# An antibody Fv against a heavy-metal-associated domain

The binder covered a patch of loops and helix ends on an Actinomycetes heavy-metal-associated domain-containing protein. This surface included a cysteine-bearing loop, a helix carrying an arginine, a hydrophobic loop and the end of a second helix.

Target: MSADYSVSGLTCGSCAGRVSSAIGALDGVNDVQIALVPGGTSTVSVTSSQPISQASVRDAVEKAGYQLTTA

Starting design: VH: EVQLEESGPELVRPGTSVKISCKASGYTSTGDILGWVKQRPGHGFEWIGDIVLRNGDTTNNEKFRGKAILTADTSSSTAYMQLSSLTSEDSAVYFCARDSGTAESFDYWGQGTSVTVSS VL: DIVLTQAAFSNPVTLGASASISCRSSKSLLDSNGYTFLYWYLQKPGQSPQLLIYQASNRYSGAPDRFSGSGSGTDFTLRISRVEAEDVGVYYCAQYSDEPPTFGGGTKLEIK

In silico complex, binder last:
Amino acid sequence: MSADYSVSGLTCGSCAGRVSSAIGALDGVNDVQIALVPGGTSTVSVTSSQPISQASVRDAVEKAGYQLTTA
Amino acid sequence: EVQLEESGPELVRPGTSVKISCKASGYTSTGDILGWVKQRPGHGFEWIGDIVLRNGDTTNNEKFRGKAILTADTSSSTAYMQLSSLTSEDSAVYFCARDSGTAESFDYWGQGTSVTVSS
Amino acid sequence: DIVLTQAAFSNPVTLGASASISCRSSKSLLDSNGYTFLYWYLQKPGQSPQLLIYQASNRYSGAPDRFSGSGSGTDFTLRISRVEAEDVGVYYCAQYSDEPPTFGGGTKLEIK
Repeated sequence: MSADYSVSGLTCGSCAGRVSSAIGALDGVNDVQIALVPGGTSTVSVTSSQPISQASVRDAVEKAGYQLTTA
Repeated sequence: EVQLEESGPELVRPGTSVKISCKASGYTSTGDILGWVKQRPGHGFEWIGDIVLRNGDTTNNEKFRGKAILTADTSSSTAYMQLSSLTSEDSAVYFCARDSGTAESFDYWGQGTSVTVSS
Repeated sequence: DIVLTQAAFSNPVTLGASASISCRSSKSLLDSNGYTFLYWYLQKPGQSPQLLIYQASNRYSGAPDRFSGSGSGTDFTLRISRVEAEDVGVYYCAQYSDEPPTFGGGTKLEIK
């Protein structure tokens, strides 16, 4: 299963790594890829063995100090 | 407009603890991460860790596990670092630096807090 | 941890001449998105660091236009055209590509 998320405010590789690690720690997540746009809106692609709730992803991202963006 | 004001110099004895502060002003309401950096005389800089001012969550350099504890008071936009079990190796200037979520990353630095550990 | 290596002193330069300061990384700083989070700071005597260059080659808006950054992968250079007396200090490279962020040992600018 794959889902894409938008995250604002990633500034560098080390902060992208924090988001990747935080989401990667959720049960069922197999892979996390980040199309980084420093200082803008970055795309986080999550591959999982089971459905992962947007709330769980949001919590992980917010605990790392960033924000999921929604329309 | 962005300013980081650190607490004043500390002269302390070995085996004690010290708590230093970094107050952010000109602060925007989201995304701010405050990093702590150690500079020893004649040595370079070492990254200690950082804290999210909004929620108090930290990322810590494993080298400083048990040495440095980072906290924040969100209402006053102030970050704190407590250094414990002080030795002469902890004598350094400690800087805070702000990442406000821009492409420049850590572009604003405090004036530094000198900590001197002497017997 | 990524180690950044700098010589402790620059080659001495006269005022108005150009200077170059090198930084070498123990591993490539080029990420999978094509970014290189290599930064240059100047610390003048008694002051906190000030940002000069971000992402290897972008000049920070608060930095004089005589500062420029170049390089990729593992080898990076800060160039100062028309060196002025106010440029005296220690120049540090820093990387924010991997956790933890790390710094070079600093290069002191020498003026004849």

Nothing was measured in the laboratory: all structures and effects on binding were computed. Numbering is sequential along each chain. Binder residues are labelled VH or VL, and unlabelled residues belong to the target.

## Around Cys12 and Arg18

Round 1 combined VH D50E/D99N with VL F37A. VH Asp50 had formed a salt bridge with Arg18, VH Asp99 had hydrogen-bonded to Thr11, and VL Phe37 had rested against Cys12, Gly13, Leu36 and Pro38. Predicted binding went down relative to the starting design. No reliable pose emerged, and with three contact residues altered, none could be singled out.

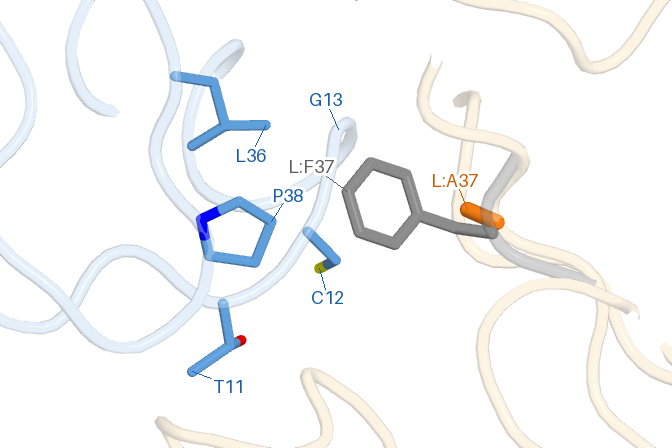
VL F37A is overlaid on the earlier pose near Cys12, Leu36 and Pro38, with the old side chain gray, the new one orange and target residues blue. In every panel, a dashed line is a polar contact in that particular model; only those that persist from model to model count as bonds in the text.

Round 2 evaluated VH D57N/T59W with VL Y96L. VH Asp57 had touched Lys63, VH Thr59 had touched Arg18, and VL Tyr96 had lain against Cys12 while bonding, backbone to backbone, with Gly13 and Ser14. The result was a tighter predicted binder, which became the best design so far. VH Asn57 hydrogen-bonded to the Lys63 backbone, VH Trp59 covered Arg18 and Ala64, and VL Leu96 kept the tyrosine's contacts. The new bond and the broad indole may both have helped, although neither was tested alone.

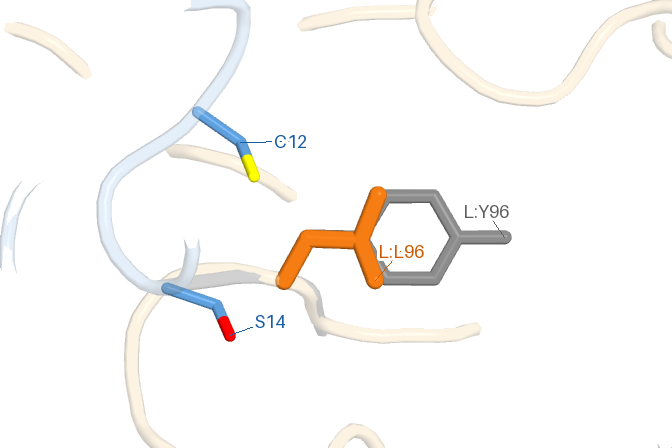
VL Y96L is shown beside Cys12 and Ser14.

Round 3 introduced VH V52Q and VL Q55E/E99W. VH Val52 had sat against Gly65, VL Gln55 had grazed Pro38, and VL Glu99 had bonded to Ser14 and paired with Arg18. By the model's reckoning, the variant was a weaker binder than the best design so far. The pose shifted, VL Trp99 lay across Gly17, Arg18 and Ser21, and the other two new residues found no lasting partner. The added packing apparently did not repay the lost contacts.

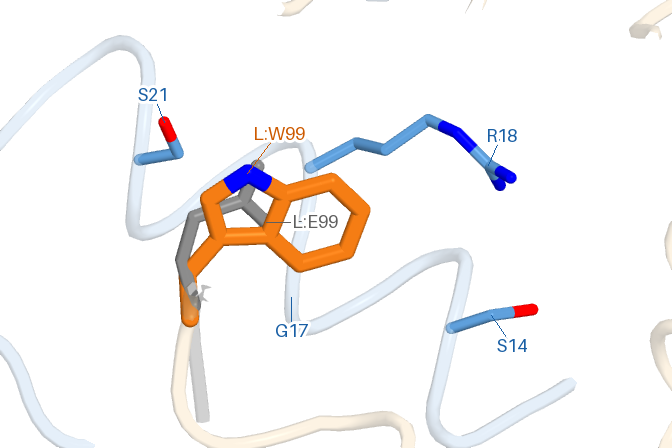
VL E99W is shown near Ser14, Gly17, Arg18 and Ser21, with the old binder overlaid on the new pose.

In round 4 the binder was changed by VH V52F/W59T and VL L96M, where the old side chains had met Gly65, Arg18 with Ala64, and Cys12, respectively. A large predicted impairment followed, and the model could not place the binder with confidence. Phenylalanine may have crowded Gly65 just as the indole's packing was removed.

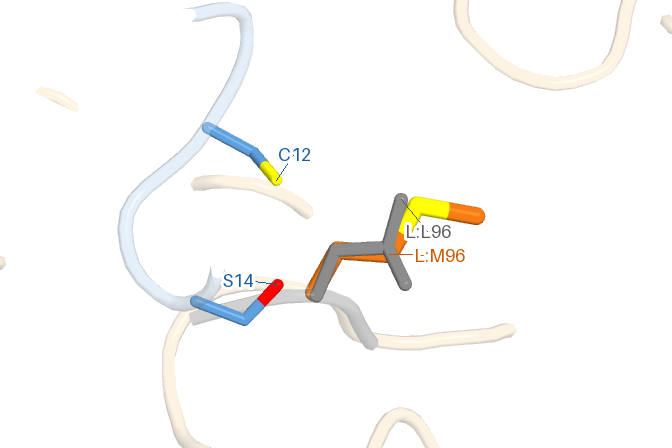
VL L96M is shown beside Cys12 and Ser14.

Round 5 paired VH W59T with VL L96H/P101V, again replacing the residues on Arg18 and Cys12, along with a proline that brushed Ser14. In the model, the set appeared to compromise binding. VH Thr59 hydrogen-bonded to Arg18 but did not reach Ala64, while VL His96 kept the backbone bonds and VL Val101 stayed marginal. Lost indole packing or a less constrained CDR-L3 could have been responsible.

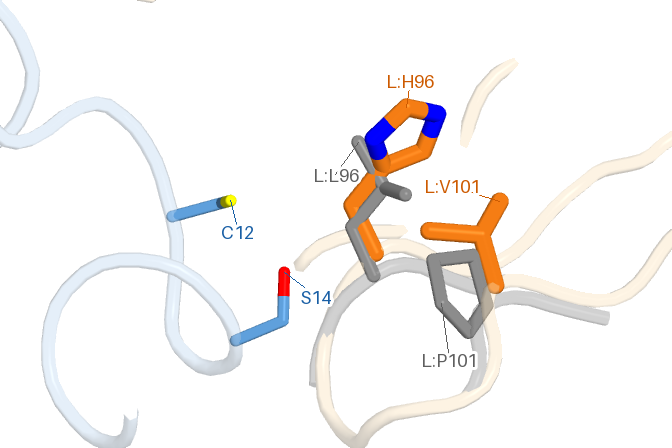
VL L96H/P101V is shown with Cys12 and Ser14.

## Thr11 and the loop around Pro38

Round 6 made the single replacement VH S105L, at a serine that had hydrogen-bonded to Thr11. It was predicted to underperform the best design so far. The leucine touched Thr11 and Cys12 but could not supply the bond, suggesting that a small polar group suited this site better than hydrophobic bulk.

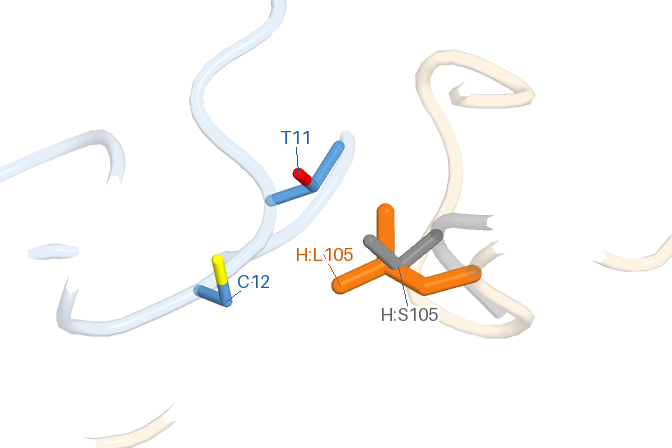
VH S105L is shown beside Thr11 and Cys12.

Round 7 tested VL F37I, replacing the ring that spanned Cys12, Gly13, Leu36 and Pro38. Computed binding fell. Of those partners, isoleucine retained only Cys12. A shorter, branched side chain probably could not bridge the two target loops as the flat ring had.

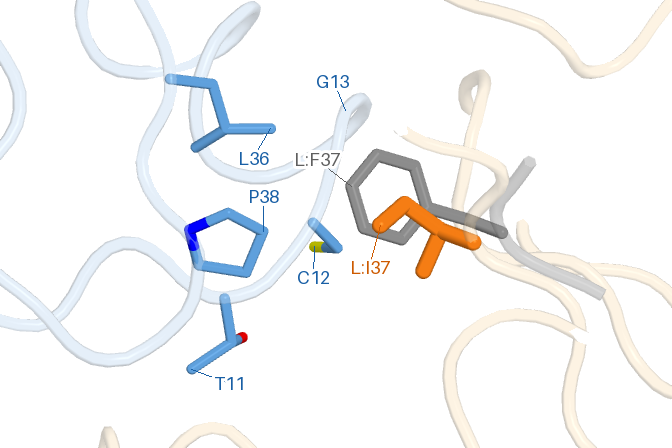
VL F37I is shown among Cys12, Gly13, Leu36 and Pro38.

Under evaluation in round 8 were VH S105G and VL F37D/S97V. These replaced the hydroxyl bonded to Thr11, the bridging ring, and a serine at the fringe of Gly13 and Ser14. The result was a far looser predicted binder, without a dependable pose. Losing a hydrogen bond while putting a charge against a largely nonpolar patch was a plausible cause.

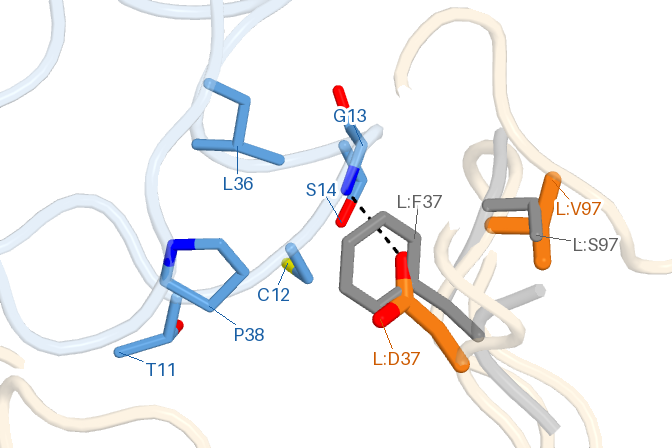
VL F37D/S97V is shown near Cys12, Gly13, Ser14, Leu36 and Pro38.

Round 9 combined VH D50V with VL F37I/E99M, replacing the same ring and both carboxylates paired with Arg18. The model judged this variant a much weaker binder and gave no trustworthy pose. Because the drop exceeded that for VL F37I alone, stripping Arg18 of its charge partners probably added to the cost.

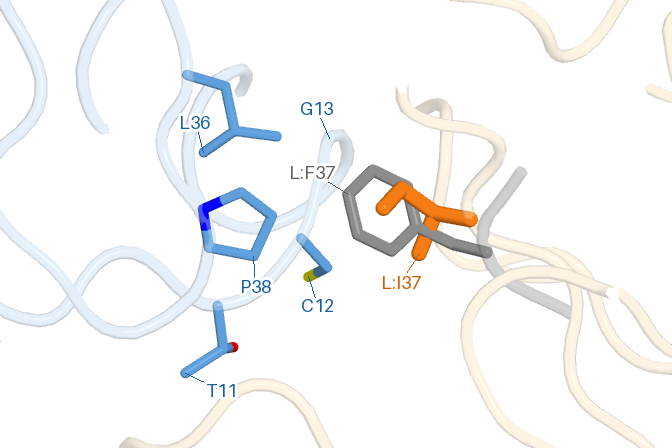
VL F37I is shown with Thr11, Cys12, Gly13, Leu36 and Pro38.

In round 10 the binder was changed by VH A103P, at a CDR-H3 alanine that had touched Pro38. Predicted binding was enhanced, and the replacement was carried forward. The proline lay against Gly39 instead. Its ring may have held the loop in a suitable shape, since the exchange of contacts alone explained little.

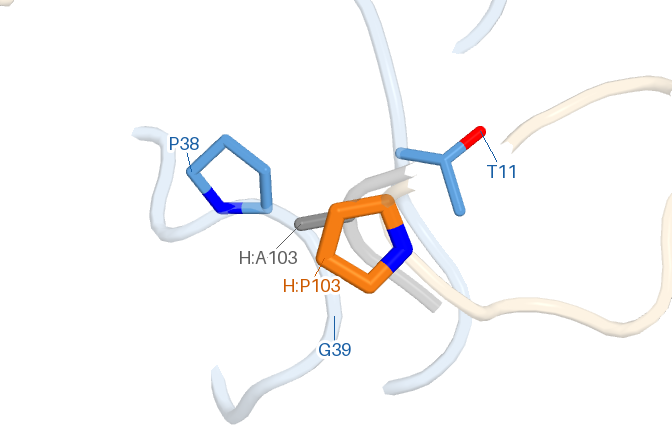
VH A103P is shown near Thr11, Pro38 and Gly39.

Round 11 introduced VL L30V/N33Y/D98E. VL Asn33 had touched Ala35 and Leu36 and bonded to the latter's backbone, whereas VL Leu30 had no stable contact and VL Asp98 only skimmed Ser14. The set appeared to boost modelled binding, and all three replacements were kept. VL Tyr33 spread over Gly13, Ala16, Ile34 and Leu36, while the other two remained peripheral. This wider aromatic packing was the likeliest explanation, though no variant isolated it.

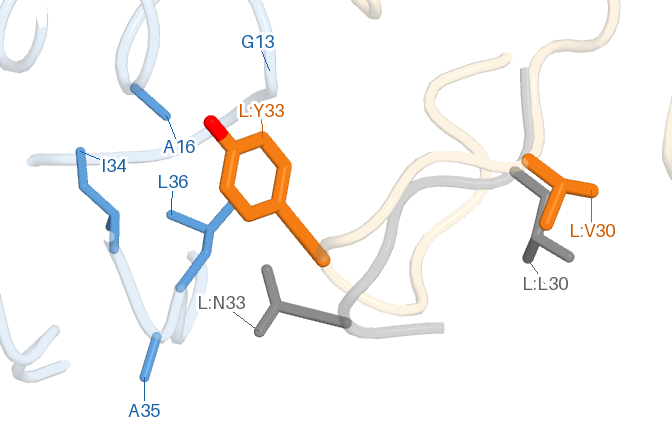
VL L30V/N33Y is shown with Gly13, Ala16, Ile34, Ala35 and Leu36.

Round 12 joined VH D99G to VL Y33H/F37Y, altering the aspartate bonded to Thr11 and both rings that lay on Gly13 and Leu36. The set fell short of the best design so far in predicted binding. VH Gly99 lost hold of the target and VL His33 touched only Ala35, whereas VL Tyr37 preserved the phenylalanine's contacts. The first two replacements therefore seemed the more probable causes.

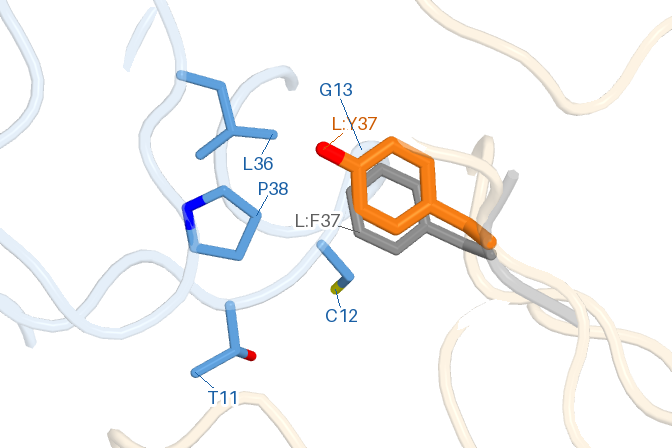
VL F37Y is shown among Cys12, Gly13, Leu36 and Pro38.

## The polar contacts at Ser14 and Arg18

Round 13 tested VL E99D, shortening a glutamate that formed a salt bridge with Arg18. Predicted binding stayed about level, and the glutamate was retained. Aspartate kept the bridge and added a hydrogen bond to Ser14, so charge seemed to matter more here than length.

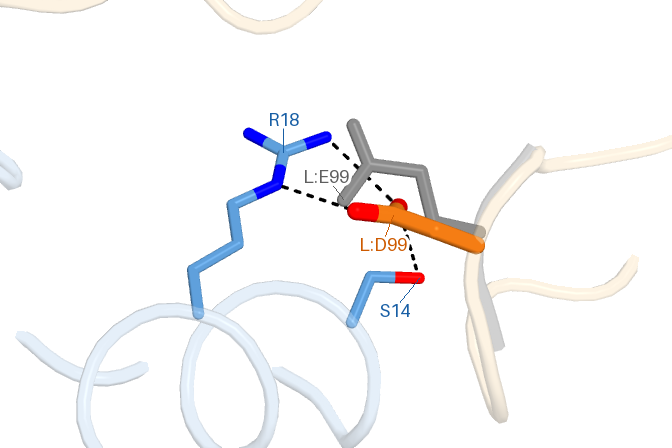
VL E99D is shown beside Ser14 and Arg18.

Round 14 examined VH D50N/D99T with VL S97R. The aspartates had engaged Arg18 and Thr11, respectively, and the serine had shared a backbone hydrogen bond with Ser14. The resulting binder was predicted to be far looser, and its placement was uncertain. Removing two negative charges and adding a positive one probably suited the Arg18 surface poorly.

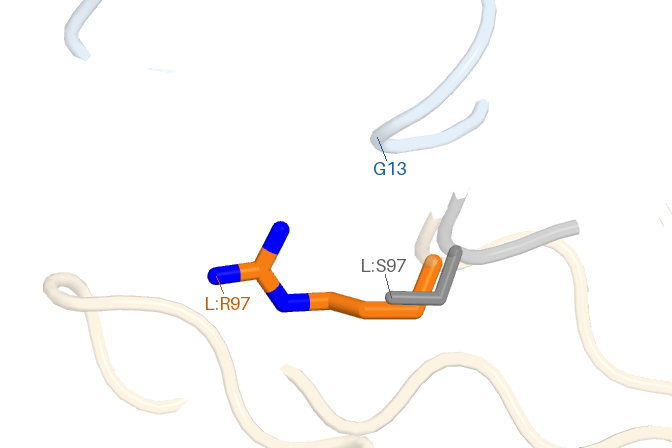
VL S97R is shown beside Gly13.

## The rim of the interface

Round 15 combined VH D32P/G101N with VL P101V. VH Gly101 had lightly touched Gly9, Thr11 and Gly39, while the other two had no persistent contact. As the model reckoned it, the variant bound more weakly than the best design so far. The new residues remained peripheral, but VH Asp99 lost its hydrogen bond to Thr11, perhaps through a change in loop shape.

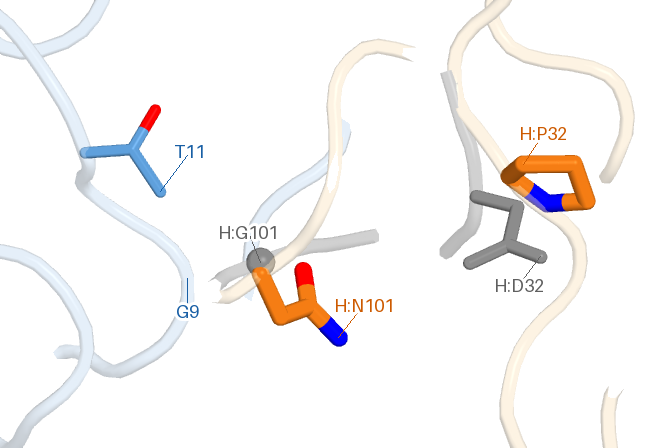
VH D32P/G101N is shown with Gly9 and Thr11.

In round 16 the binder was changed only by VL P101V, at the proline that lacked a regular target partner. Predicted binding was impaired. Valine made no lasting contact either, so the contacts did not explain the result. The proline may have supported the conformation of CDR-L3.

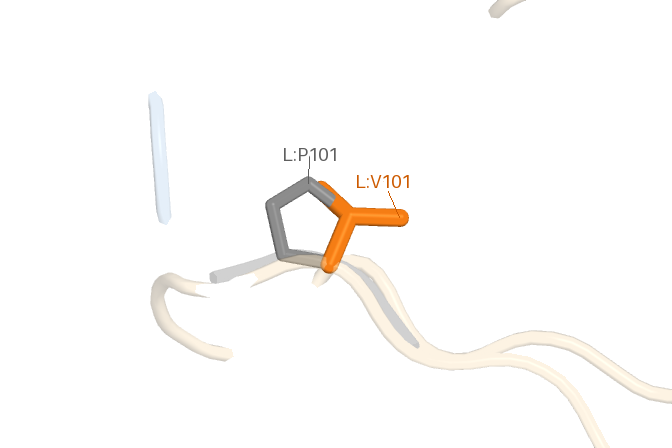
VL P101V is shown with no target residue close enough to draw.

Round 17 tested VH D32P alone, at an aspartate that did not consistently reach the target. It appeared about neutral in the model and was not adopted. The proline likewise made no stable contact. This pointed to VL P101V as a contributor in round 15, leaving the effect of VH G101N unresolved.

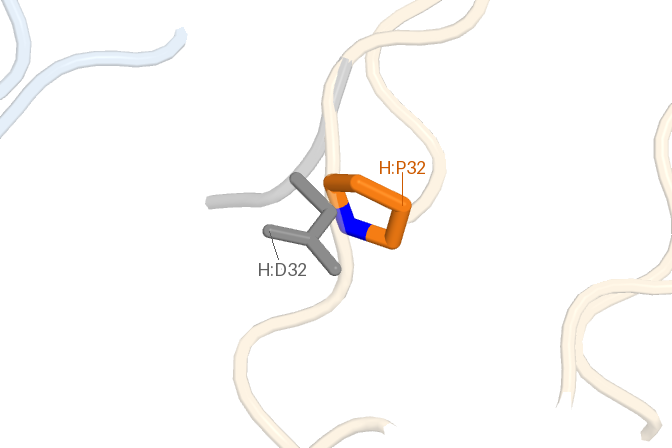
VH D32P is shown with no target residue within drawing range.

## The whole interface

The best design overall came from round 11 and carried VH D57N/T59W/A103P and VL L30V/N33Y/Y96L/D98E. It was predicted to bind far better than the starting design, with moderate confidence in the modelled interface.

Final design: VH: EVQLEESGPELVRPGTSVKISCKASGYTSTGDILGWVKQRPGHGFEWIGDIVLRNGNTWNNEKFRGKAILTADTSSSTAYMQLSSLTSEDSAVYFCARDSGTPESFDYWGQGTSVTVSS VL: DIVLTQAAFSNPVTLGASASISCRSSKSLVDSYGYTFLYWYLQKPGQSPQLLIYQASNRYSGAPDRFSGSGSGTDFTLRISRVEAEDVGVYYCAQLSEEPPTFGGGTKLEIK

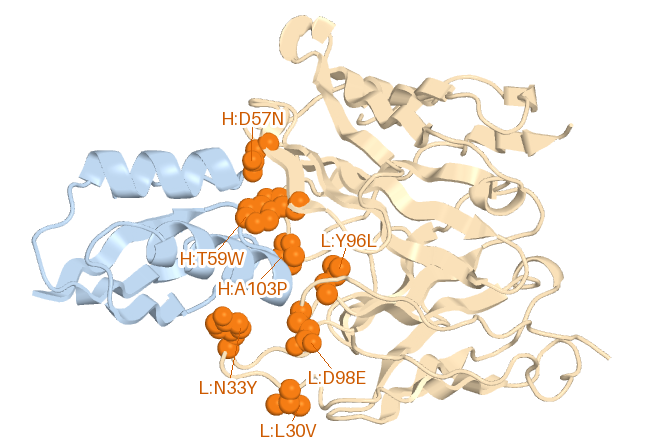
The final complex is shown with the target pale blue, the binder pale orange and the side chains that differ from the start as orange spheres.

The predictions favored aromatic rings at VL positions 33 and 37, covering the surface around Gly13 and Leu36. Around Arg18 they favored acids at VH 50 and VL 99, with either glutamate or aspartate serving at the latter, alongside VH Trp59. Thr11 was best matched by hydrogen bonds from VH Asp99 and VH Ser105. Exposed target backbone was met by VH Arg54, VH Asn55 and VH Asn57 at Glu62 and Lys63, and by the backbones of VL Leu96 and VL Ser97 at Gly13 and Ser14. Prolines were preferred at VH 103 and VL 101, possibly for loop shape.

The clearest changes to avoid, each predicted to be costly alone, were isoleucine at VL 37, leucine at VH 105 and valine at VL 101. On the less direct evidence of combined replacements, the predictions also disfavored enlarging VH Val52 against Gly65 and removing the negative charges around Arg18.